Scientist: The target is a nuclear transport factor 2 family protein from Actinomycetes.

Target sequence: MAGSAPPGAAEREVRAIHQRWAEETAAKDLDGLMAHVAEDVVSYEHAGPLGYRGIEEVREICRNGLAASPGPVAWDIPDLTVRVGGDLAVAWGLEHIRSTGADGSTAETWSRGTRVFERRDGGWAMVHQHLSFPLPS

Starting minibinder: MAKKKVTEEELREHARKIAEDVPDGLTDDEAIAFYAEEARKFLKDNPLDMPNPAEAADPEGFAFFAIIENADAFMEALEAKRRR

Here is the predicted structure of the unmutated complex.
């Protein structure tokens, strides 16, 4: 039946950032992963401290994640939702993560991610992310 | 009975102990891989005290993120060791 209207340029750019992140994770391209992260980002991660502030702290988390999977690593959001309003965009979905340990063993998990983007001079940049596993009901 | 559970601060303290055992000559990425393996072994016997059903359903996936998201304690201790 009739689908939604085609996504606008902002939605396409935010979706393209997520597609590049999936490719850059598989390539272990840390510099590429940081290219669309705002200098003043705030990240709430699955565990660890209550929050991380600034791109350098987020870079270190990403570096550690890539290094902790000596074999292949993959991340994506297969069913990503993007909503745009003016100079803000929000994207969310279930995150699919696969990692490979030093002994070749693999792990696969799902988490939830919500990310906020702002329009900046170089295009859209992530200013906030909130990542989680569910709590027991 | 149930395995002894640990706090995130206890995981971070163990991460600092792992840094003392890192073999000489490793790159930072190799050292992180060493840390991740040792921390995974630790968490099998000492699971985090988190009320999170994801740990029960996918304990290795949850452990992976807990290890990554507390690795700053390991790296700080490793850098201090390397300066000695």
């Amino acid at each position: 039946m009739a689908g939604s209207a085609p996504p606008g340029a902002a939605e396409r750019e935010v979706r393209a950032i997520h597609q590049r992140w999936a490719e850059e994770t598989a390539a272990k391209d840390l510099d590429g992963l940081m290219a669309h992260v705002a200098e003043d980002v705030v990240s709430y991660e699955h565990a660890g401290p209550l929050g991380y502030r600034g791109i350098e702290e987020v870079r270190e988390i990403c570096r550690n994640g890539l290094a902790a999977s000596p074999g292949p690593v993959a991340w994506d959001i297969p069913d990503l939702t993007v909503r745009v309003g003016g100079d803000l965009a929000v994207a969310w979905g279930l995150e699919h993560i696969r990692s490979t340990g030093a002994d070749g063993s693999t792990a696969e998990t799902w988490s939830r991610g919500t990310r906020v983007f702002e329009r900046r001079d170089g295009g859209w940049a992530m200013v906030h992310q909130h990542l989680s596993f569910p709590l027991p009901s | 009975m149930a395995k002894k559970k640990v706090t995130e601060e206890e995981l971070r303290e163990h991460a600092r102990k792992i840094a003392e055992d890192v073999p000489d000559g490793l790159t930072d990425d190799e050292a992180i891989a060493f840390y991740a393996e040792e921390a995974r072994k630790f968490l099998k016997d000492n699971p985090l005290d988190m009320p999170n059903p994801a740990e029960a359903a996918d304990p290795e996936g949850f452990a992976f993120f807990a290890i990554i998201e507390n690795a700053d304690a390991f790296m700080e201790a490793l850098e201090a060791k390397r300066r000695r």

Colleague: Nothing here is measured in a lab: the structures and each mutation's effect are computed predictions.

Scientist: The first round makes F65V/E69Q in the binder's helix 3. F65 touches target H46, I97, T109 and F133, while E69 hydrogen-bonds to target H46, A47 and Y52 and lies beside E45. What happens?

Colleague: The pair is predicted to be helpful and gives the new parent sequence. V65 keeps those contacts except T109. Q69 retains backbone bonds to target H46 and A47 and adds a hydrogen bond to E45. Removing a negative charge beside that glutamate plausibly helps, though this round cannot separate the mutations.

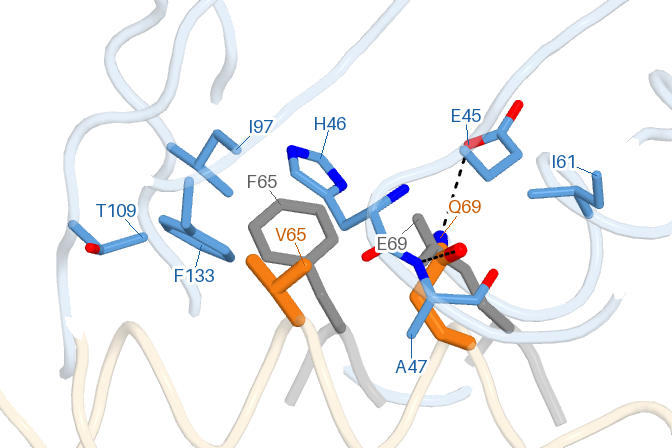
F65V/E69Q near target E45, H46, A47, I97 and F133, with old side chains gray, new ones orange and target residues blue. Here and below, any dashes link polar atoms that lie close in one sampled model; the description keeps to bonds found in a majority of the models.

Scientist: What about E55F, in the binder's loop, where the glutamate rests against target P134?

Colleague: It is predicted to be very harmful. The ring reaches both target F133 and P134, but binder P51 loses F133 and V65 loses target I97. Accommodating the ring may disturb its neighbours.

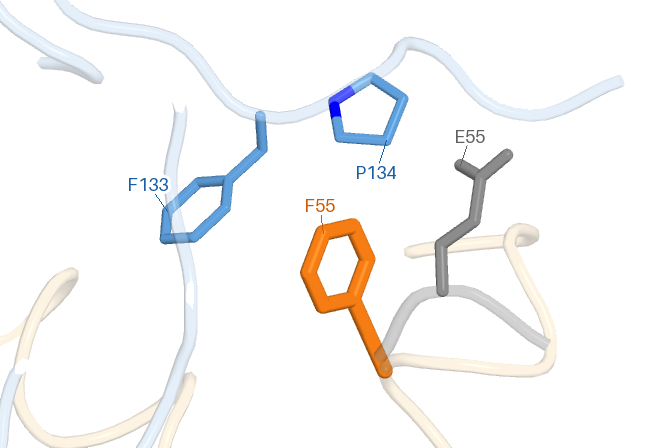
E55F beside target F133 and P134, with the old binder overlaid on the new pose.

Scientist: Next is I32L/D58T. I32, in helix 2, touches target N64, A67 and A68, and D58, in the loop, lies against the similarly charged target E108.

Colleague: Together they are predicted to be harmful. T58 hydrogen-bonds to the E108 backbone, but L32 loses A68. Leucine's different branching may fit the target helix less well, although either mutation could be responsible.

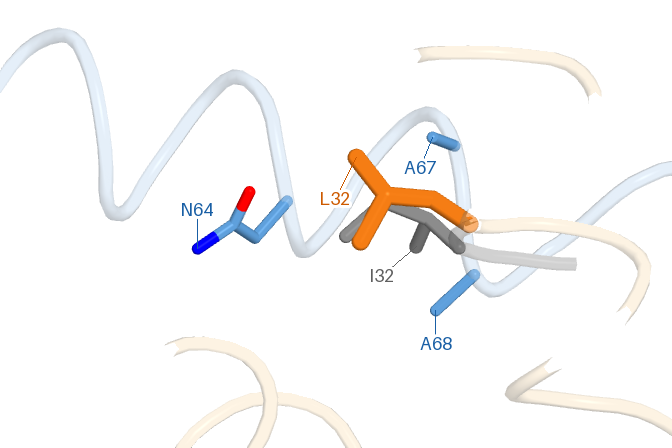
I32L beside target N64, A67 and A68.

Scientist: Binder F64, in helix 3, sits among target A68, S69, I97 and S99. How does F64T fare?

Colleague: Very harmful, by the prediction, and the binder can no longer be placed reliably on the target. Threonine is probably too small and polar to replace the ring.

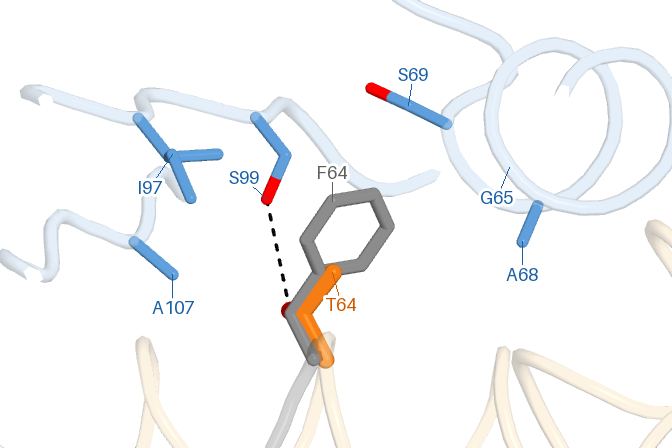
F64T with target A68, S69, I97 and S99.

Scientist: And E60I? The binder's E60, also in helix 3, touches target A107.

Colleague: That is predicted to be strongly harmful. Isoleucine still touches A107, but binder D28 loses its salt bridge to target R63, and Q69 its bonds to the target backbone. The local contact does not explain these distant losses.

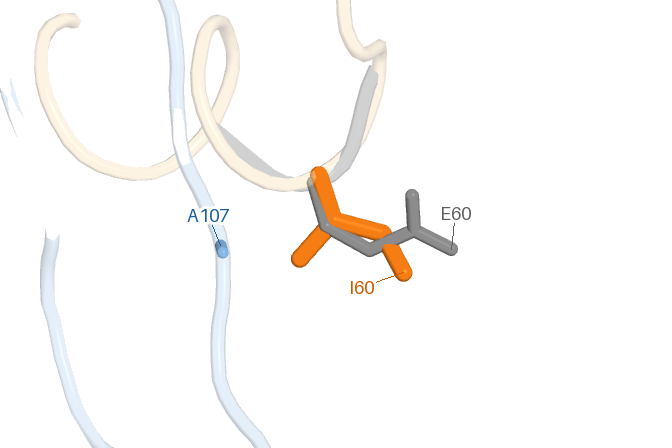
Binder E60I beside target A107.

Scientist: D28Q changes the helix 2 aspartate that forms that salt bridge with target R63. What follows?

Colleague: It is predicted to be helpful and joins the parent sequence. Q28 lies against R63 and hydrogen-bonds to target E60, R63 and N64. A longer, neutral amide can both donate and accept hydrogen bonds, which likely suits this patch of mixed charge.

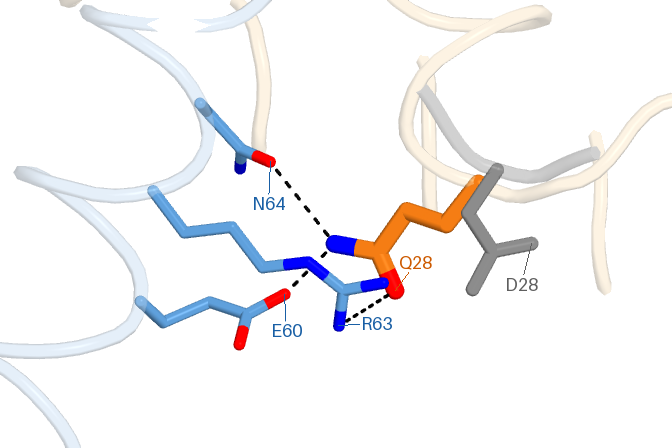
D28Q with target E60, R63 and N64.

Scientist: V65F restores the starting phenylalanine. In this parent, the valine touches target H46 and F133.

Colleague: The reversal is predicted to be very harmful, even though the ring adds target I97 and T109. Binder F64 loses I97, so adjacent rings may compete for room. This single mutation shows that valine is favored over phenylalanine here.

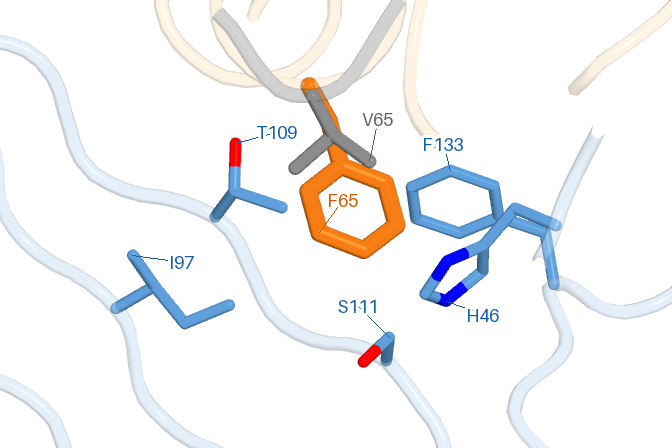
V65F among target H46, I97, T109 and F133.

Scientist: What does A54Y do? That loop alanine touches target F133.

Colleague: The predicted effect is very harmful. Tyrosine leaves F133 and only grazes target W110, while binder N52 loses its bond to the backbone of target P134. The loop probably has to shift to hold the extra bulk.

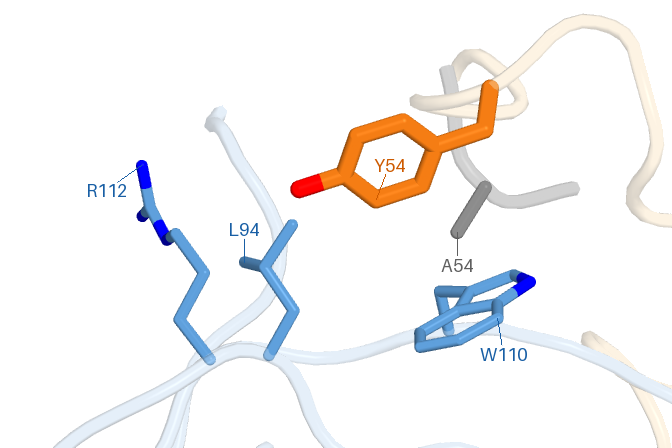
A54Y near target L94, W110 and R112, with the old binder overlaid on the new pose.

Scientist: Now Q28Y/A56R. Q28 bonds to target E60, R63 and N64, whereas A56, in the loop, has no consistent partner.

Colleague: This combination is predicted to be helpful, and both mutations enter the parent sequence. Y28 lies against R63 and N64 and hydrogen-bonds to N64, while R56 just brushes target S137. Tyrosine may offer a broader surface while keeping a polar tip, but neither mutation can take the credit alone.

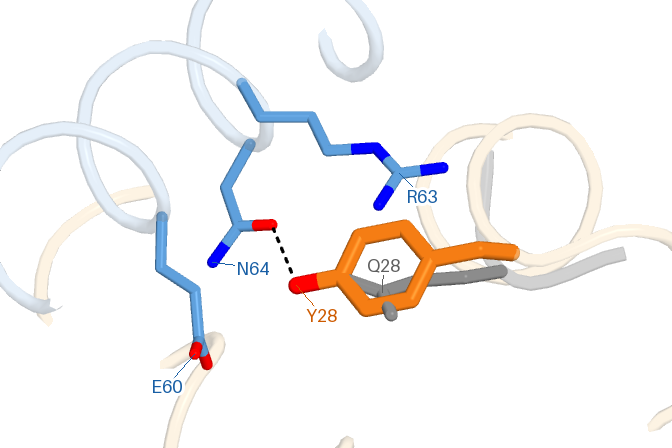
Q28Y beside target E60, R63 and N64.

Scientist: How about F64V/Q69K? F64 contacts target A68, S69, I97 and S99, and Q69 touches target H46 and bonds to the A47 backbone.

Colleague: They are predicted to be severely harmful. V64 hardly reaches target S99 and A107, and K69 touches A47 without the hydrogen bond. Lost packing and lost polar contact probably both contribute.

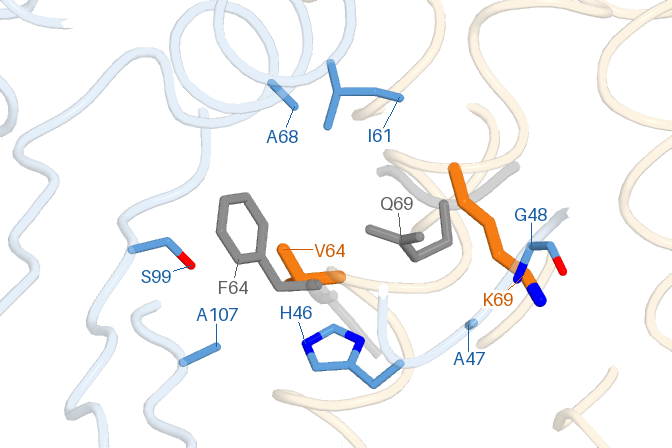
F64V/Q69K with target H46, A47, A68, S99 and A107.

Scientist: In E37L/V65T, E37 of helix 2 starts out grazing target A102, and V65 touches target H46 and F133. What is the outcome?

Colleague: A very harmful one is predicted. L37 meets target D103, and T65 keeps valine's partners. Leucine beside an acid, or a hydroxyl in a largely nonpolar site, could be costly, but the contacts do not settle which.

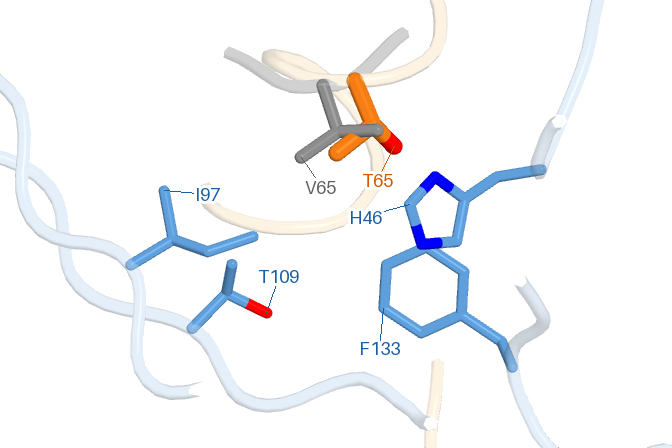
V65T among target H46, I97, T109 and F133.

Scientist: Y28D/V65F brings back two starting residues, replacing the tyrosine on target R63 and N64 and the valine on target H46 and F133.

Colleague: Going back is predicted to be very harmful. D28 makes only the R63 salt bridge, and F65 again adds target I97 and T109. That agrees with the earlier single mutations, where each of these residues was the less favored option.

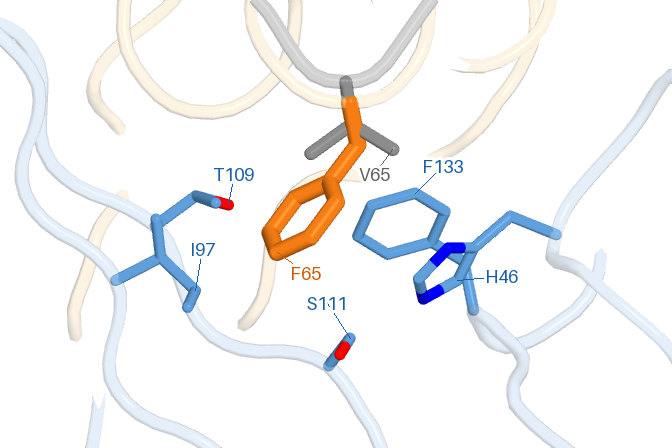
V65F with target H46, I97, T109, S111 and F133.

Scientist: What of F64W, a larger aromatic where phenylalanine meets target A68, S69, I97 and S99?

Colleague: Tryptophan is predicted to be highly harmful. It keeps I97 and S99 but loses A68 and S69. The site seems to select for phenylalanine's shape, which spans the target's helix and strand.

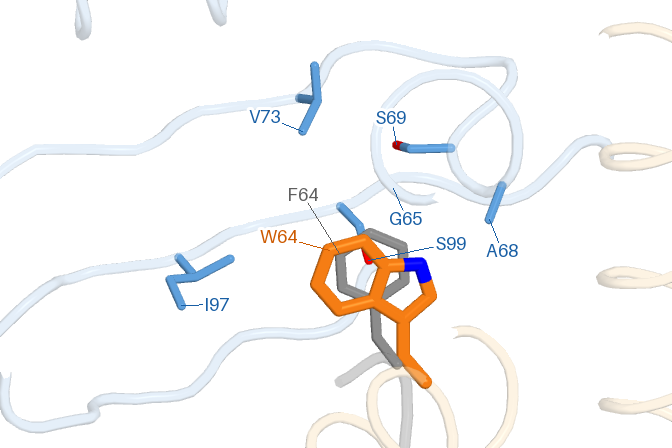
F64W among target A68, S69, V73, I97 and S99.

Scientist: Then D29R/D58Q. D29, in helix 2, forms a salt bridge with target R63 and touches A67, and D58 rests on target E108 and T109.

Colleague: The pair is predicted to be very harmful, leaving the binder's position too uncertain to read contacts. An arginine facing target R63 would plausibly turn attraction into repulsion, though D58Q may contribute.

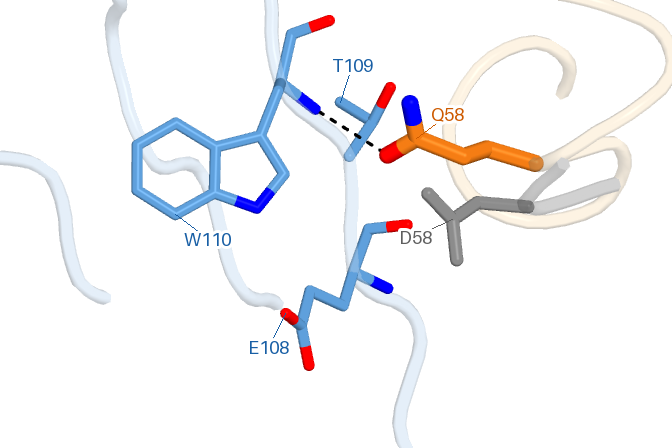
D58Q near target E108, T109 and W110.

Scientist: The binder's E60 now only skims target T106 and A107. What does E60V do?

Colleague: It is predicted to be very harmful. Valine rests on A107, and the contacts offer no clear explanation. Both valine and isoleucine remove a charge and branch at the beta carbon, so they might unsettle this part of helix 3.

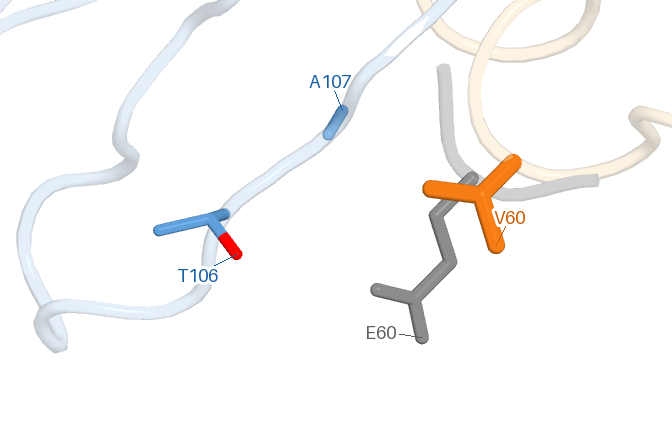
Binder E60V beside target T106 and A107.

Scientist: And V65Q/Q69V? These swap the valine on target H46 and F133 with the glutamine on target H46 and A47.

Colleague: The swap is predicted to be strongly harmful. Q65 keeps valine's partners and hydrogen-bonds to H46, while V69 touches target A47 and G48 but loses the backbone bond. The nonpolar and polar groups likely suit their previous places better.

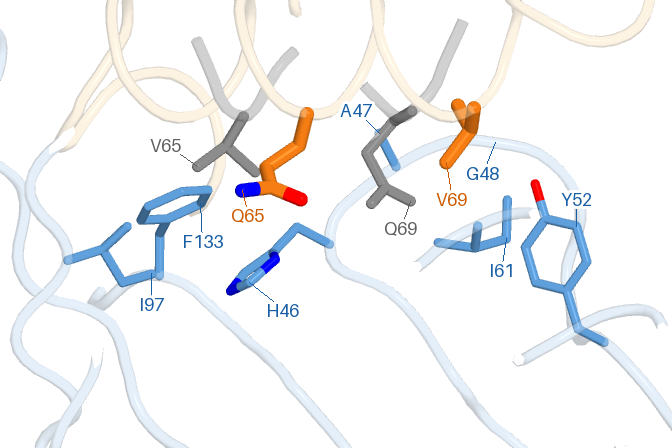
V65Q/Q69V with target H46, A47, G48 and F133.

Scientist: F64S puts serine in place of the ring contacting target A68, S69, I97 and S99. How does that go?

Colleague: It is predicted to be very harmful. Serine makes no lasting contact with the target, presumably leaving the ring's space unfilled.

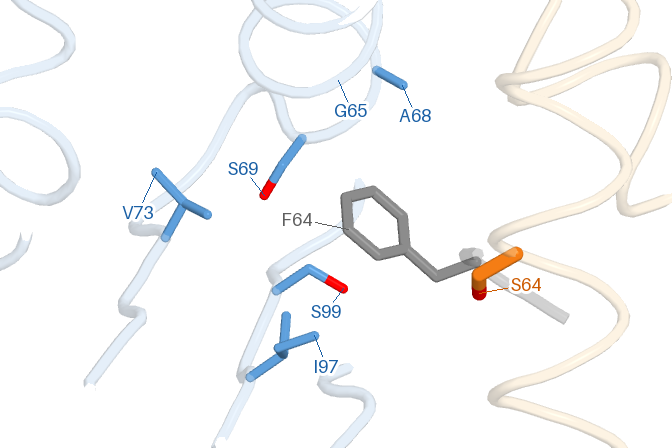
F64S with target A68, S69, V73, I97 and S99.

Scientist: What about N52V? That loop asparagine hydrogen-bonds to the backbone of target P134.

Colleague: Valine is predicted to be helpful and is carried into the parent sequence. It gives up that bond and settles against target F133, which binder A54 leaves. Binder P51 gains target P134, and R56 pairs backbone to backbone with target W110. A compact nonpolar contact may seat the whole loop better.

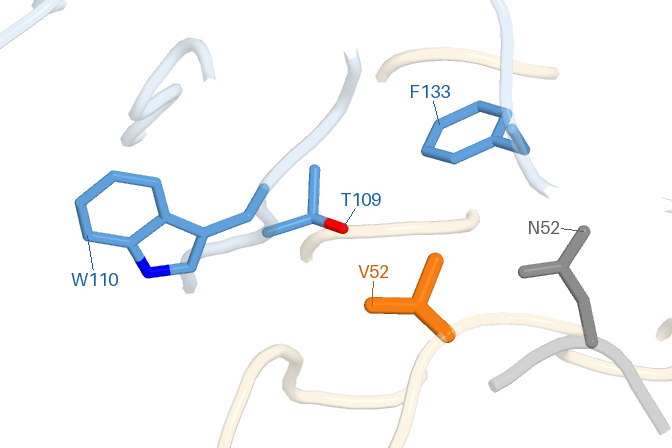
N52V near target T109, W110 and F133, with the old binder overlaid on the new pose.

Scientist: Y28D/Q69E restores two acids. Y28 currently hydrogen-bonds to target E60 and N64 and lies against R63, and Q69 bonds to target E45 and the backbone of H46 and A47.

Colleague: These are predicted to be very harmful. D28 has only the R63 salt bridge. E69 keeps the backbone bonds but puts negative charge beside E45. Reduced packing and renewed repulsion could both matter.

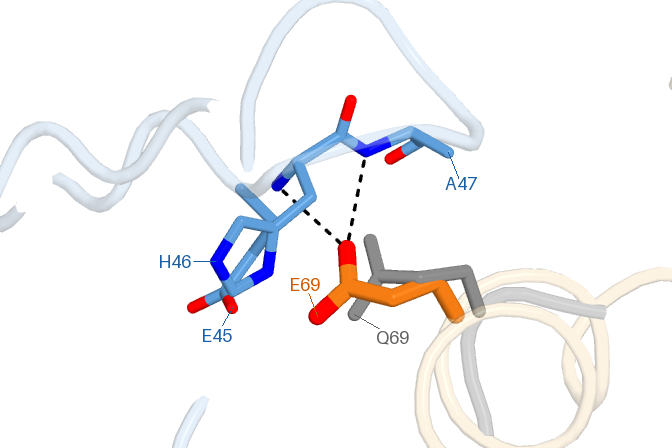
Q69E beside target E45, H46 and A47.

Scientist: Which design comes out best overall?

Colleague: The one carrying D28Y/N52V/A56R/F65V/E69Q. Its interface is confidently predicted, and it ranks far above the start.

Final sequence: MAKKKVTEEELREHARKIAEDVPDGLTYDEAIAFYAEEARKFLKDNPLDMPVPAERADPEGFAFVAIIQNADAFMEALEAKRRR

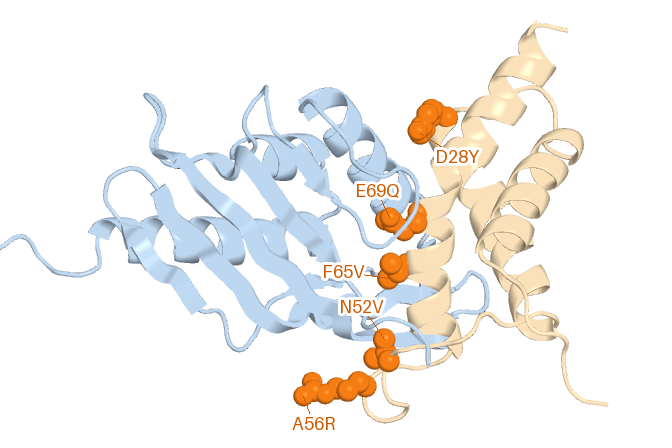
The whole final complex, with the target pale blue, the binder pale orange and side chains changed from the start as orange spheres.

Scientist: So what does this target want from a binder?

Colleague: On binder helix 3, the predictions favor phenylalanine at 64, fitted among target A68, S69, V73, I97 and S99. Smaller residues and tryptophan both fare much worse. They favor a compact nonpolar valine at 65, against target H46, I97 and F133, and apparently a neutral amide at 69 for target E45 and the nearby backbone, although position 69 never changes alone.

On helix 2, they favor a neutral hydrogen-bonding residue at 28, glutamine or tyrosine, facing target E60, R63 and N64. The best design also keeps D29 paired with target R63 and I32 on the same target helix. In the loop, valine at 52 is favored against target F133, accompanied by backbone bonds from binder 56 and 58 to target W110 and E108.

The predictions argue against bulky aromatics at binder 54, 55 and 65, valine or isoleucine at binder 60, and probably like charges facing target E45 or R63. A side chain that touches more of the target can still make a worse design, so check what its neighbours lose.